# Reading an Interface: A Minibinder on a Boletus Lectin-Like Domain

The target is a concanavalin A-like lectin/glucanase from Boletus, and the sequence shown may be one domain of it. All the structures and binding outcomes here are computer predictions; nothing was measured.

Target sequence: MRFNSGLISCLLLASAVLAGSYQSQQLNLLKRSPQIQDNSELAGASIDSGGIGTFNTITGIFVAPILSGDRDSAVVVWMSIDSDDNSNGCSSHVVASLISTVTSDGTQHQASMRWFPHPWVDFPLNMVSGDRVQVTFNSSDLLRGQSVTKEFRTNDSLCGRYADWMVGRVAANGGVPLANFSRLTIQSTSAGAQGAHSYGPAAATTLFQMPTDHGVVKPITDSDSISIDASGM

Starting binder sequence: MKVIIVIERPVKKKDGKEVTMRIVIEYVEDDDDDDDDDDALYKVTIIIRAGDKVEAYVTGEMTRKEYEELIKELEEEL

In silico complex, binder last:
């Protein structure tokens, strides 16, 4: 029996309508704009994996800046896996940071890392403005496991939930003025997740911007870079 | 846990030629946290290149103080 062309056309039209509806729903779910949040201390990009993956690496390249502004004003560039946000039971984090400070002898730089709650570790200093600085972090051995003993985790285990690239104020001093910069760029930014997937700042779930008295310091993201634009200050 | 910092800078020698100094620093974590930070060891590799040719290559595990002395010596030789 040759099914009539009209019947086959009706079935195809019905399928096309249903397929279009499902595609529209999936496009809405896949089309995720980041939330934009104000933060008085920082600007940058944060990727919340939301349980899709477990971040175990983060990297970025930046140029140690020349800064201007009041003596002792500073800026910090950092990248991290997780944060001190305890809202989801994850209190440990790892961070690598470069603090750049305006001094009477020009801009001085200090690179440091921390695996919270362990102490800060300073890297040996010889950095000068203009140096290309690549930071690579691999924390696969620190991740909170999905173990069969699910309640036995140390306070220094990582969830691997967040990957962050940020520029901000030096939080340790609380009152350090933000140094004048026009733009700081972190290049070759990549956060690796379980299963060899890699994500850049364009996958951010939250973008932070920093309002100041003179304007808003804003993140600008690409697939493999983030620039923190302070030119409106 | 593994943290690697790579610093790369152009350096102008006394004869006017420009070379690239590449410094690779890996923090080598001790098996405990009760040692002081002055005894921490870093795996350091320093490469000085003129174009495609390696003019100097230094590698080793060293303390912060040993690293600072090494950098000072290399900068004086350039």
């Amino acid at each position: 029996m040759r099914f009539n062309s009209g019947l086959i056309s009706c079935l195809l039209l019905a399928s096309a309508v249903l397929a279009g509806s499902y595609q529209s729903q999936q496009l809405n779910l896949l089309k995720r704009s980041p939330q934009i949040q104000d933060n008085s201390e920082l600007a940058g990009a944060s990727i919340d994996s939301g349980g899709i993956g477990t971040f175990n690496t983060i990297t970025g390249i930046f140029v140690a800046p020349i800064l201007s502004g009041d003596r002792d004003s500073a800026v910090v560039v950092w990248m991290s896996i997780d944060s001190d946000d305890n809202s989801n039971g994850c209190s440990s984090h790892v961070v690598a940071s470069l603090i750049s400070t305006v001094t009477s002898d020009g801009t001085q730089h200090q690179a440091s890392m921390r695996w919270f709650p362990h102490p800060w570790v300073d890297f040996p200093l010889n950095m000068v403005s203009g140096d290309r600085v690549q930071v690579t972090f691999n924390s696969s051995d620190l991740l909170r496991g999905q173990s069969v003993t699910k309640e036995f985790r140390t306070n220094d285990s990582l969830c691997g939930r967040y990957a962050d690239w940020m520029v901000g104020r030096v939080a340790a001093n609380g009152g350090v003025p933000l140094a004048n910069f026009s733009r700081l760029t972190i290049q070759s930014t990549s956060a690796g997740a379980q299963g060899a997937h890699s994500y850049g700042p364009a996958a951010a779930t939250t973008l932070f911007q920093m309002p100041t008295d003179h304007g808003v310091v804003k993140p600008i993201t690409d697939s493999d870079s983030i620039s923190i634009d302070a030119s409106g200050m | 846990m593994k943290v690697i910092i790579v610093i790369e800078r152009p350096v102008k020698k006394k004869d006017g030629k420009e070379v690239t100094m590449r410094i690779v620093i890996e923090y080598v974590e001790d098996d405990d946290d009760d040692d002081d930070d002055d005894d921490a060891l870093y795996k350091v590799t320093i490469i000085i290149r003129a174009g495609d040719k390696v003019e100097a290559y230094v590698t080793g595990e060293m303390t912060r103080k040993e690293y600072e002395e090494l950098i000072k010596e290399l900068e004086e030789e350039l």

## How the starting design sits

The binder is a 78-residue minibinder. Its strand 1 runs alongside a target strand: the backbones of Lys2, Ile4, Val6 and Glu8 hydrogen-bond with those of target Asn138, Thr136, Gln134 and Arg132. Between them, Val3, Ile5 and Ile7 turn toward the target, where Val3 and Ile5 meet Phe123. At one end Met1 sits among Val94, Met113, Trp115, Phe137 and Leu142; at the other, Arg9 forms a salt bridge with Asp131. Ile25, Tyr27 and Tyr42 also touch Phe123, while Arg64 and Tyr67 on helix 1 reach Pro124.

Each variant below starts from the incumbent, the best design so far.

## Around the target's Phe123 loop

Q: Y27T/D37N/Y67W changes strand 2, a loop and helix 1. What happens to binding?

A: The variant is predicted to bind worse, so the incumbent stays. Tyr27 had covered target Met113, Val121 and Phe123, Tyr67 had rested on Pro124, and Asp37 had no steady contact. The new complex can't be modelled with confidence, so the replacement contacts are unreadable. Threonine is smaller than tyrosine and not aromatic, which may cost coverage, but the three mutations can't be separated.

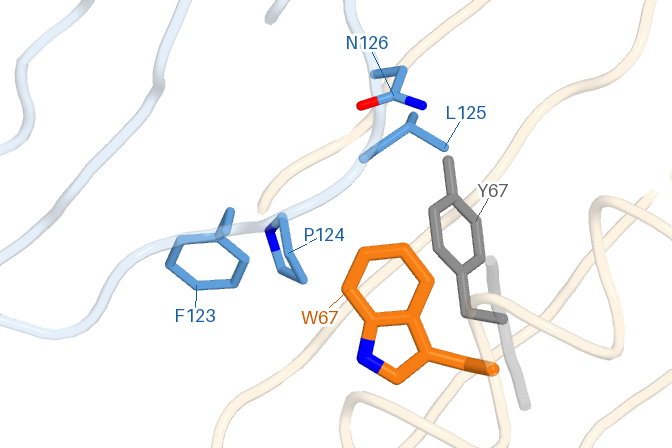
Y67W in close-up, with the old side chain gray, the new one orange and target residues Phe123, Pro124, Leu125 and Asn126 blue. In every panel, a dashed line is a polar contact in that particular model; the text follows the consensus of the predictions, so the two can differ.

Q: Y42F/K53E removes a hydroxyl on strand 3 and reverses a charge on strand 4. Does either matter?

A: Predicted affinity rises, and both mutations carry forward. Tyr42 had hydrogen-bonded to the backbone of target Asp122 and touched Phe123 and Pro124. Phe42 gives up that bond, keeps both contacts and adds Val121. A less polar ring probably suits this greasy patch. Residue 53 has no steady target contact before or after, though its share in the gain isn't isolated.

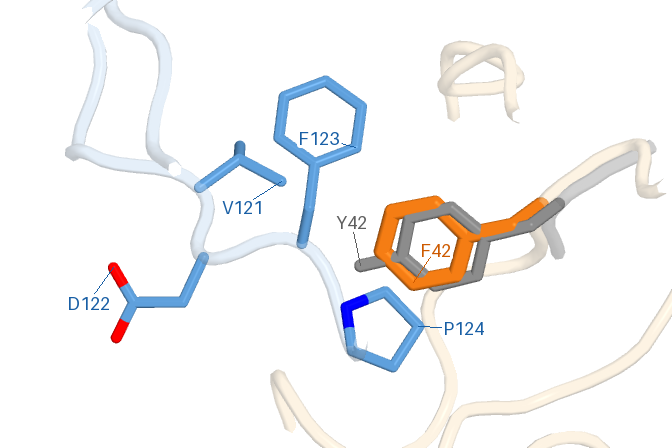
Y42F in close-up, with target residues Val121, Asp122, Phe123 and Pro124.

## Along binder strand 1

Q: K2W/I5L alters two neighbors-but-two on strand 1. How does the balance fall?

A: Predicted affinity is about unchanged, and the incumbent stays. Trp2 keeps the backbone pairing with target Asn138 and adds side-chain contact with Asn138 and Leu142. Meanwhile Met1 loses Leu142 and its backbone hydrogen bond to Asp141. Leu5 touches Phe123 and Leu125, just as Ile5 did. The large new ring may simply trade places with Met1.

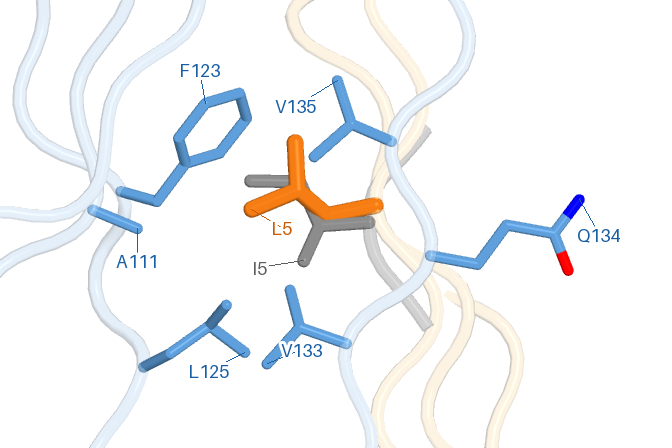
I5L in close-up, with target residues Ala111, Phe123, Leu125, Val133, Gln134 and Val135.

Q: V6Y/R9I/F42Y puts a bulky ring and a neutral side chain on strand 1, and returns residue 42 to tyrosine. What follows?

A: This combination is expected to hurt binding badly, and it is dropped. No trustworthy placement emerges, so only the old contacts can be read: Val6 paired with Gln134 through its backbone, Arg9 held Asp131 by a salt bridge and bonded to the backbone of Asn126, and Phe42 covered Val121, Phe123 and Pro124. Isoleucine can't replace arginine's positive charge, a likely cost, but the blame can't be divided.

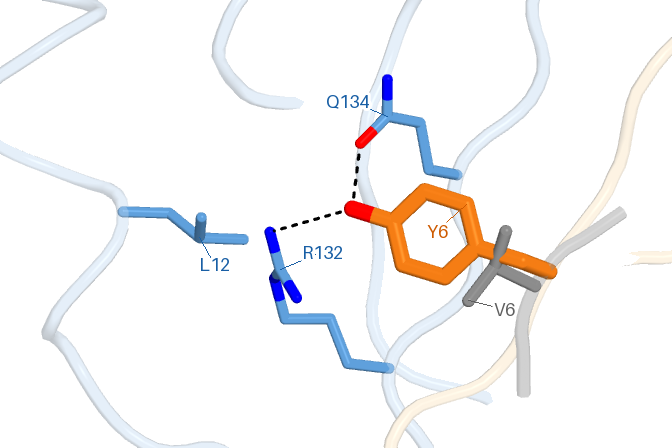
V6Y in close-up, with target residues Leu12, Arg132 and Gln134.

## Strand 2, strand 1 and helix 1

Q: I25M swaps one greasy side chain for another on strand 2. Can so small a mutation count?

A: It is predicted to bind far better, and Met25 joins the incumbent. Both side chains touch target Phe123, Pro124 and Leu125, so the contacts don't explain the size of the gain. Methionine's longer, more flexible chain may fill the patch better. There are small losses elsewhere (Ile7 leaves Asp131, Tyr67 leaves Leu125), and Asp37 now lies near the like-charged Asp122.

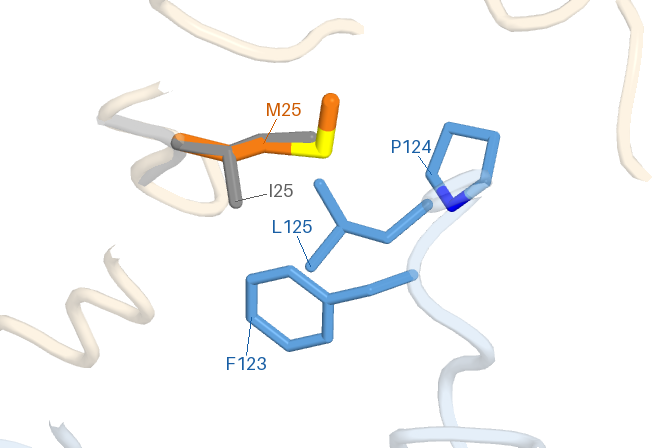
I25M in close-up, with target residues Phe123, Pro124 and Leu125.

Q: V6F/E8L/R64K touches strand 1 twice and helix 1 once. Where does it leave the design?

A: Predicted affinity falls sharply, and the incumbent stays. Residues 6 and 8 keep their backbone pairing with Gln134 and Arg132, and Phe6 even adds contact with Gln134. Lys64 still touches Pro124 but loses arginine's hydrogen bond to the backbone of Asp122. That one visible loss seems too little to account for the drop, whose source remains unclear.

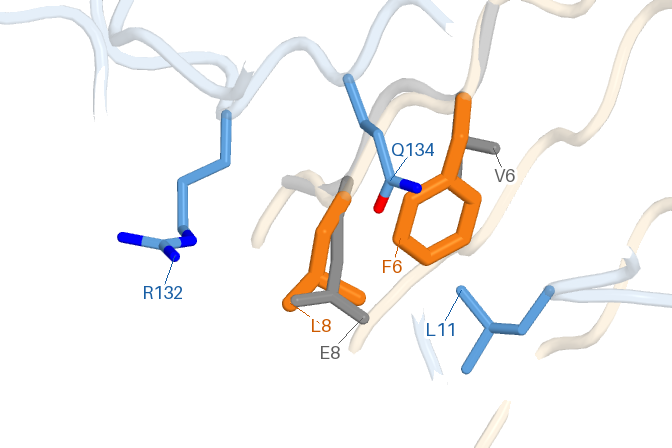
V6F and E8L in close-up, the old binder laid onto the new pose, with target residues Leu11, Arg132 and Gln134.

Q: Y27V acts alone on strand 2. Is a small greasy side chain enough here?

A: It is predicted to bind worse, and Tyr27 remains. Val27 still reaches Met113, Val121 and Phe123, but Met1 loses Met113 and its backbone bond to Asp141, and Val3 loses Phe123. Ile7 regains Asp131. Valine is smaller and has no ring, so it probably covers less of this surface.

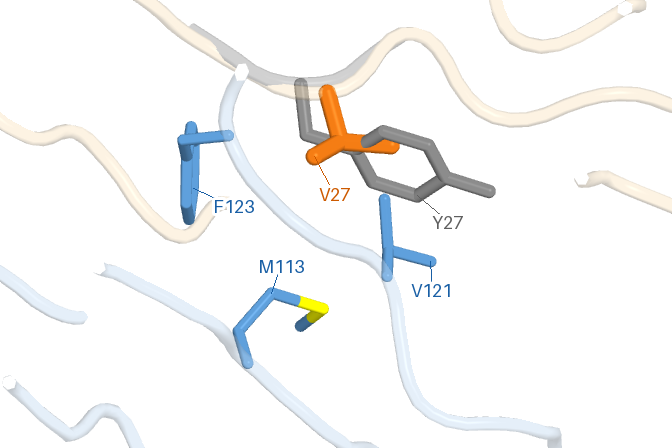
Y27V in close-up, with target residues Met113, Val121 and Phe123.

Q: M25Y places an aromatic ring at strand 2's position 25. What does the ring do?

A: A large drop in predicted affinity follows, and Met25 stays. Tyr25 keeps Phe123, Pro124 and Leu125 and adds a hydrogen bond to the backbone of Pro124; Met1 gains Phe137 and Ile7 gains Asp131. By contacts alone it looks richer, so they don't explain the result. The bulkier, stiffer ring may fit poorly.

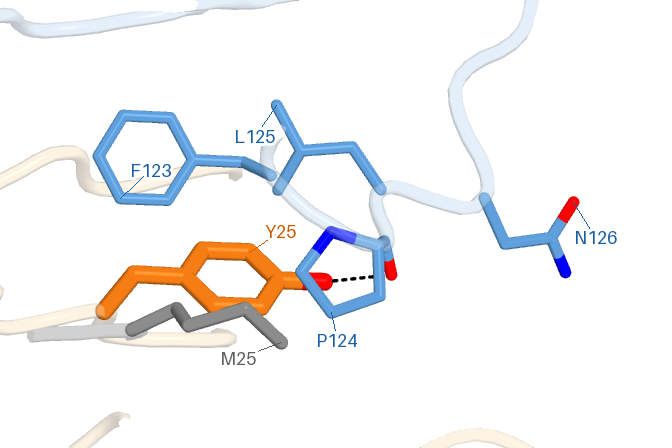
M25Y in close-up, with target residues Phe123, Pro124, Leu125 and Asn126.

Q: K2Y/E26L adds an aromatic on strand 1 and a greasy residue on strand 2. How does the complex respond?

A: The pair is expected to hurt, and the incumbent stays. The whole pose shifts. Tyr2 keeps its backbone pairing and gains a hydrogen bond to Asn138 and contact with Leu143, while Glu29 bonds to His118. Against that, Met1 gives up Asp141 and Leu142 for Phe137 and Ser139, and Val3 loses Phe137. Residue 26 has no steady contact either way. Bulk at position 2 may crowd Met1.

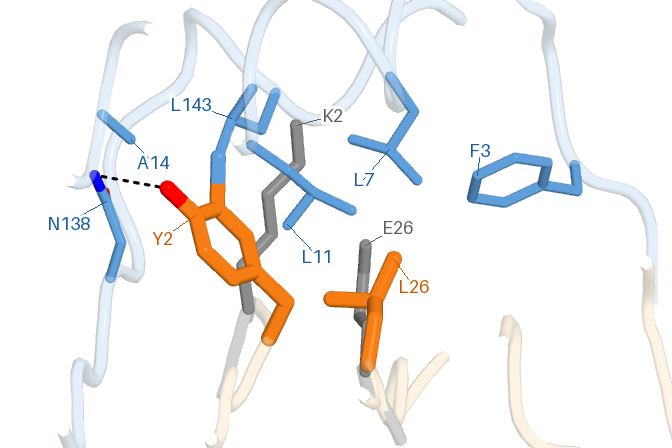
K2Y and E26L in close-up, the old binder laid onto the new pose, with target residues Phe3, Leu7, Leu11, Ala14, Asn138 and Leu143.

Q: R64V removes a charged side chain from helix 1. How much rests on it?

A: Very little, it seems: predicted affinity stays about level, and Arg64 is kept. The arginine's hydrogen bond to the backbone of Asp122 disappears, while contact with Pro124 survives. Greasy contact with the proline may offset the lost polar one.

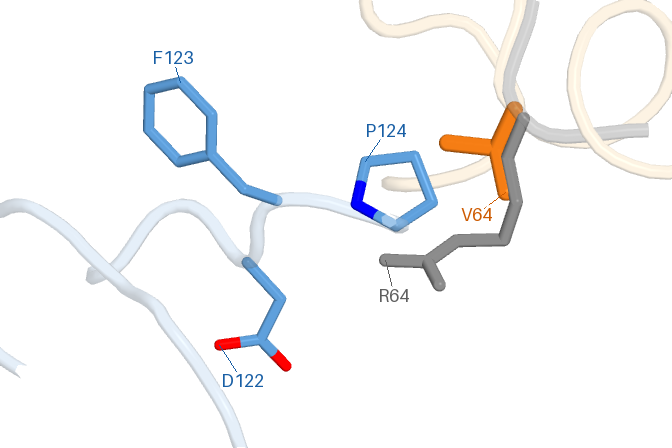
R64V in close-up, with target residues Asp122, Phe123 and Pro124.

Q: V6I/T59E/E68S combines a slightly larger strand 1 residue with mutations on strand 4 and helix 1. What is the effect?

A: This variant is predicted to bind better, and all three mutations carry forward. Ile6 keeps the backbone pairing with Gln134 and adds side-chain contact with it. Residues 59 and 68 have no steady target contact before or after. The modest extra bulk of isoleucine may help, but the gain belongs to the set until the mutations are separated.

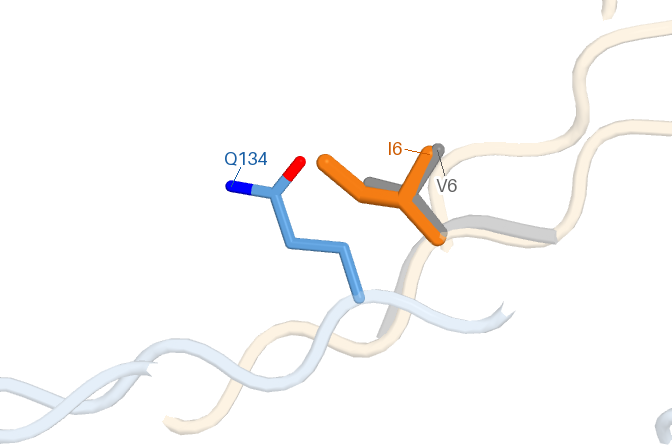
V6I in close-up, with target residue Gln134.

## The binder's N-terminus

Q: M1G strips the side chain from the first residue. Does the end of the chain matter?

A: Yes, by this prediction: binding gets worse, and Met1 stays. Methionine had filled a pocket of Val94, Met113, Trp115 and Leu142, with a backbone bond to Asp141. Gly1 only grazes Trp115, Phe137, Asn138, Ser139 and Asn155. With no side chain, it can't fill that greasy space.

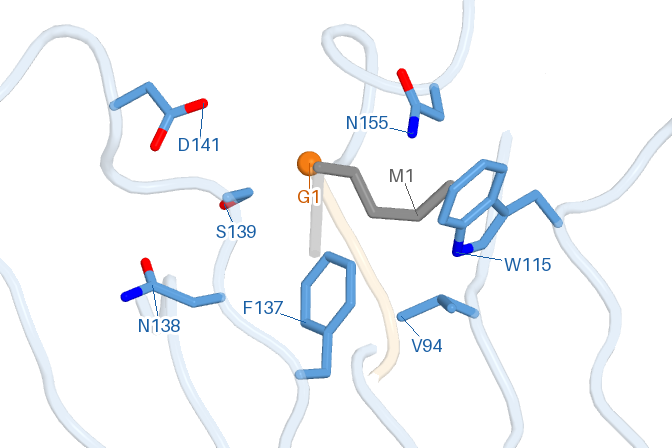
M1G in close-up, with target residues Val94, Trp115, Phe137, Asn138, Ser139, Asp141 and Asn155.

Q: M1G/A40Y pairs the same glycine with a new ring in a loop. Does the ring change the picture?

A: Predicted affinity still falls relative to the incumbent, which stays. Tyr40 gains Val121, where Ala40 had no steady contact, but Tyr27 loses Phe123. Gly1 again makes only faint contacts, now including Asp141, in place of methionine's greasy ones.

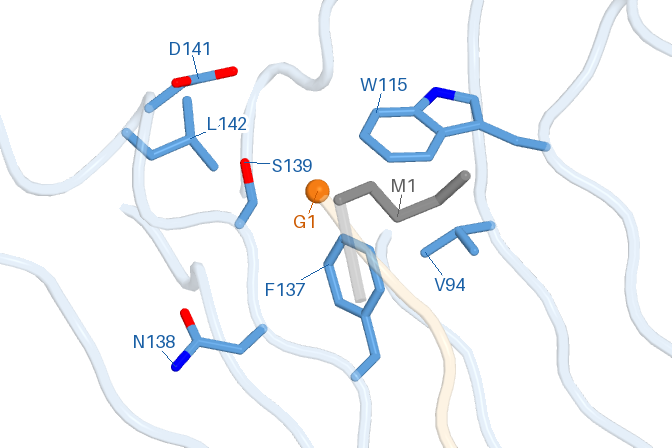
M1G in the M1G/A40Y variant, with target residues Val94, Trp115, Phe137, Asn138, Ser139, Asp141 and Leu142.

Q: M1G/D35N joins the glycine to the loss of a loop charge. What now?

A: The variant is expected to hurt, and is not kept. Asn35 comes weakly near Pro119, Trp120 and Val121, and Ile7 gains Val133. Gly1 drifts lightly past Trp115, Asn138, Ser139, Arg144 and Phe152, so methionine's greasy contacts again go unreplaced.

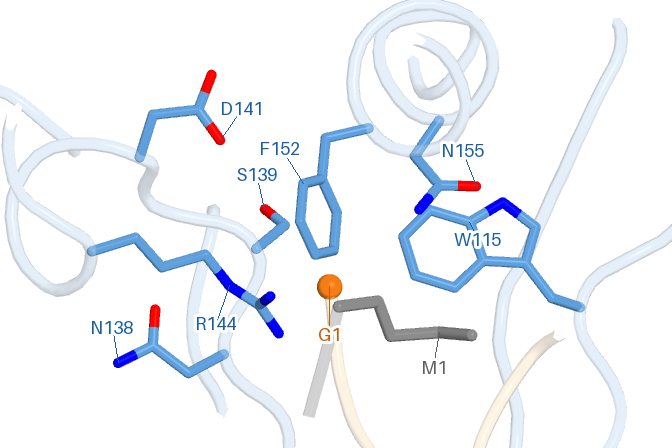
M1G in the M1G/D35N variant, with target residues Trp115, Asn138, Ser139, Asp141, Arg144, Phe152 and Asn155.

Q: M1Q/I5F/R9A alters the start, middle and end of strand 1's approach. Can the pose hold?

A: Binding is predicted to be far worse, with no reliable placement, so the incumbent stays. At stake were Met1's pocket, Ile5's contacts with Phe123 and Leu125, and Arg9's salt bridge with Asp131. Alanine can't supply that charge and glutamine is more polar than methionine; either could contribute, but neither is isolated.

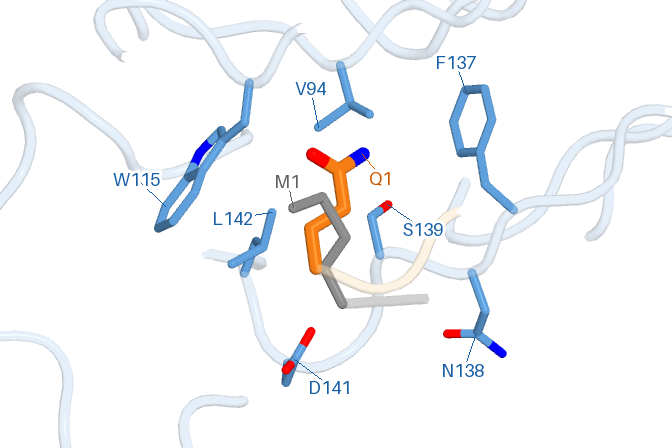
M1Q in close-up, the variant laid onto the earlier design's pose, with target residues Val94, Trp115, Phe137, Asn138, Ser139, Asp141 and Leu142.

Q: M1G/A40Y/S68N adds a helix 1 mutation to the glycine and loop tyrosine. Do the additions compensate?

A: Not according to the model, which predicts worse binding; the incumbent stays. Tyr40 touches Val121 and Asn68 lies loosely near Pro124 and Asn126, but Tyr27 loses Met113. Gly1 once more leaves the greasy pocket largely empty.

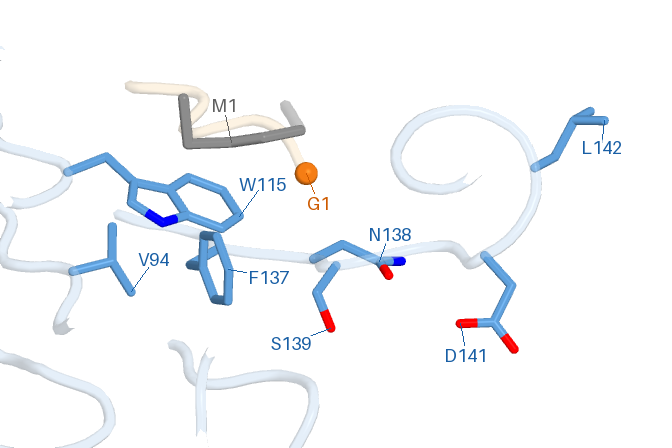
M1G in the M1G/A40Y/S68N variant, with target residues Val94, Trp115, Phe137, Asn138, Ser139, Asp141 and Leu142.

## The outer loops and strand 1 again

Q: A40Y/S68N keeps Met1 and makes only the two outer mutations. What do they do?

A: Predicted affinity barely moves, and neither is adopted. Tyr40 touches Val121 and Asn68 hydrogen-bonds to Asn126, both new contacts. Since the pair is neutral here, the glycine probably accounts for the drop when all three are combined.

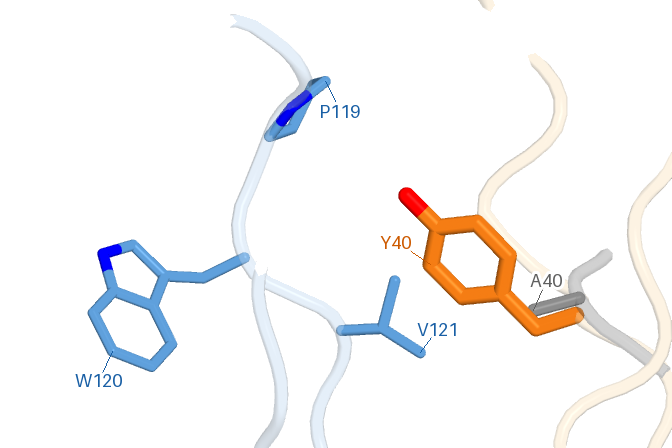
A40Y in close-up, with target residues Pro119, Trp120 and Val121.

Q: V3L/D33G/I47V enlarges a strand 1 residue and trims two others, in a loop and on strand 3. What results?

A: It is predicted to bind worse, and the incumbent stays. Leu3 keeps Met113 and Phe137 but loses Phe123. Met1 loses Met113, Leu142 and its backbone bond to Asp141, though Ile5 gains Met113. Residues 33 and 47 have no steady contact in either design. Leucine's extra size may disturb its neighbors, but the mutations aren't separated.

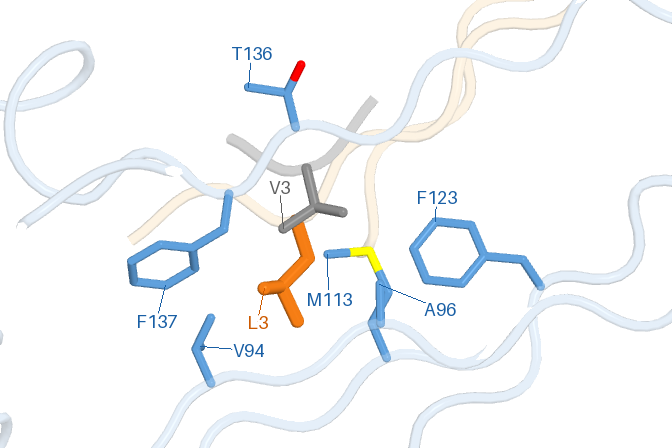
V3L in close-up, with target residues Val94, Ala96, Met113, Phe123, Thr136 and Phe137.

## The overall best

The best design carries Y42F/K53E, I25M and V6I/T59E/E68S, and is predicted to bind far better than the start.

Final binder sequence: MKVIIIIERPVKKKDGKEVTMRIVMEYVEDDDDDDDDDDALFKVTIIIRAGDEVEAYVEGEMTRKEYSELIKELEEEL

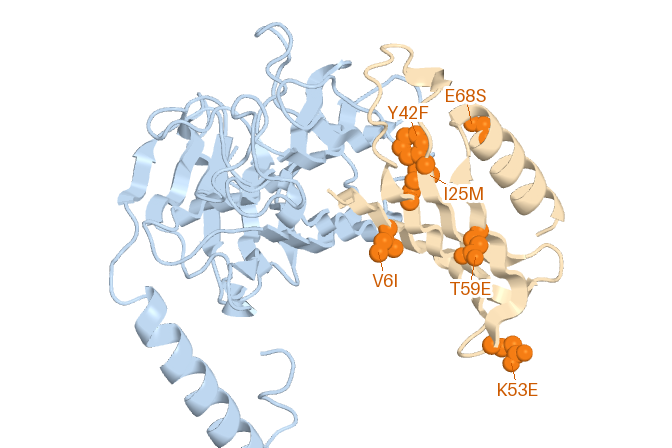
The whole final complex, target pale blue and binder pale orange, with the side chains that differ from the start as orange spheres.

## What this target wants from a binder

The predictions favor a strand that pairs with target residues 132 to 138 and greasy side chains gathered around Phe123. Position 25 gives the clearest lesson: methionine is favored over isoleucine, and tyrosine is strongly disfavored, even with its contacts intact. Position 27 favors tyrosine over valine; threonine fared poorly too, but in company. Phenylalanine at 42 and isoleucine at 6 look favorable, though each arrived with other mutations.

Position 1 wants a greasy side chain: glycine is predicted to weaken binding alone and in every combination tried. Arg9 is best kept for its charge opposite Asp131, although its replacements were only tested in groups. Large aromatics at 2 and 6 brought no predicted gain, and leucine at 3 came with a loss, again all in groups. Arg64 appears replaceable by valine.

The broader caution is that a new contact doesn't guarantee a better prediction. What to avoid is buying one at the expense of Met1, Tyr27 or the packing around Phe123.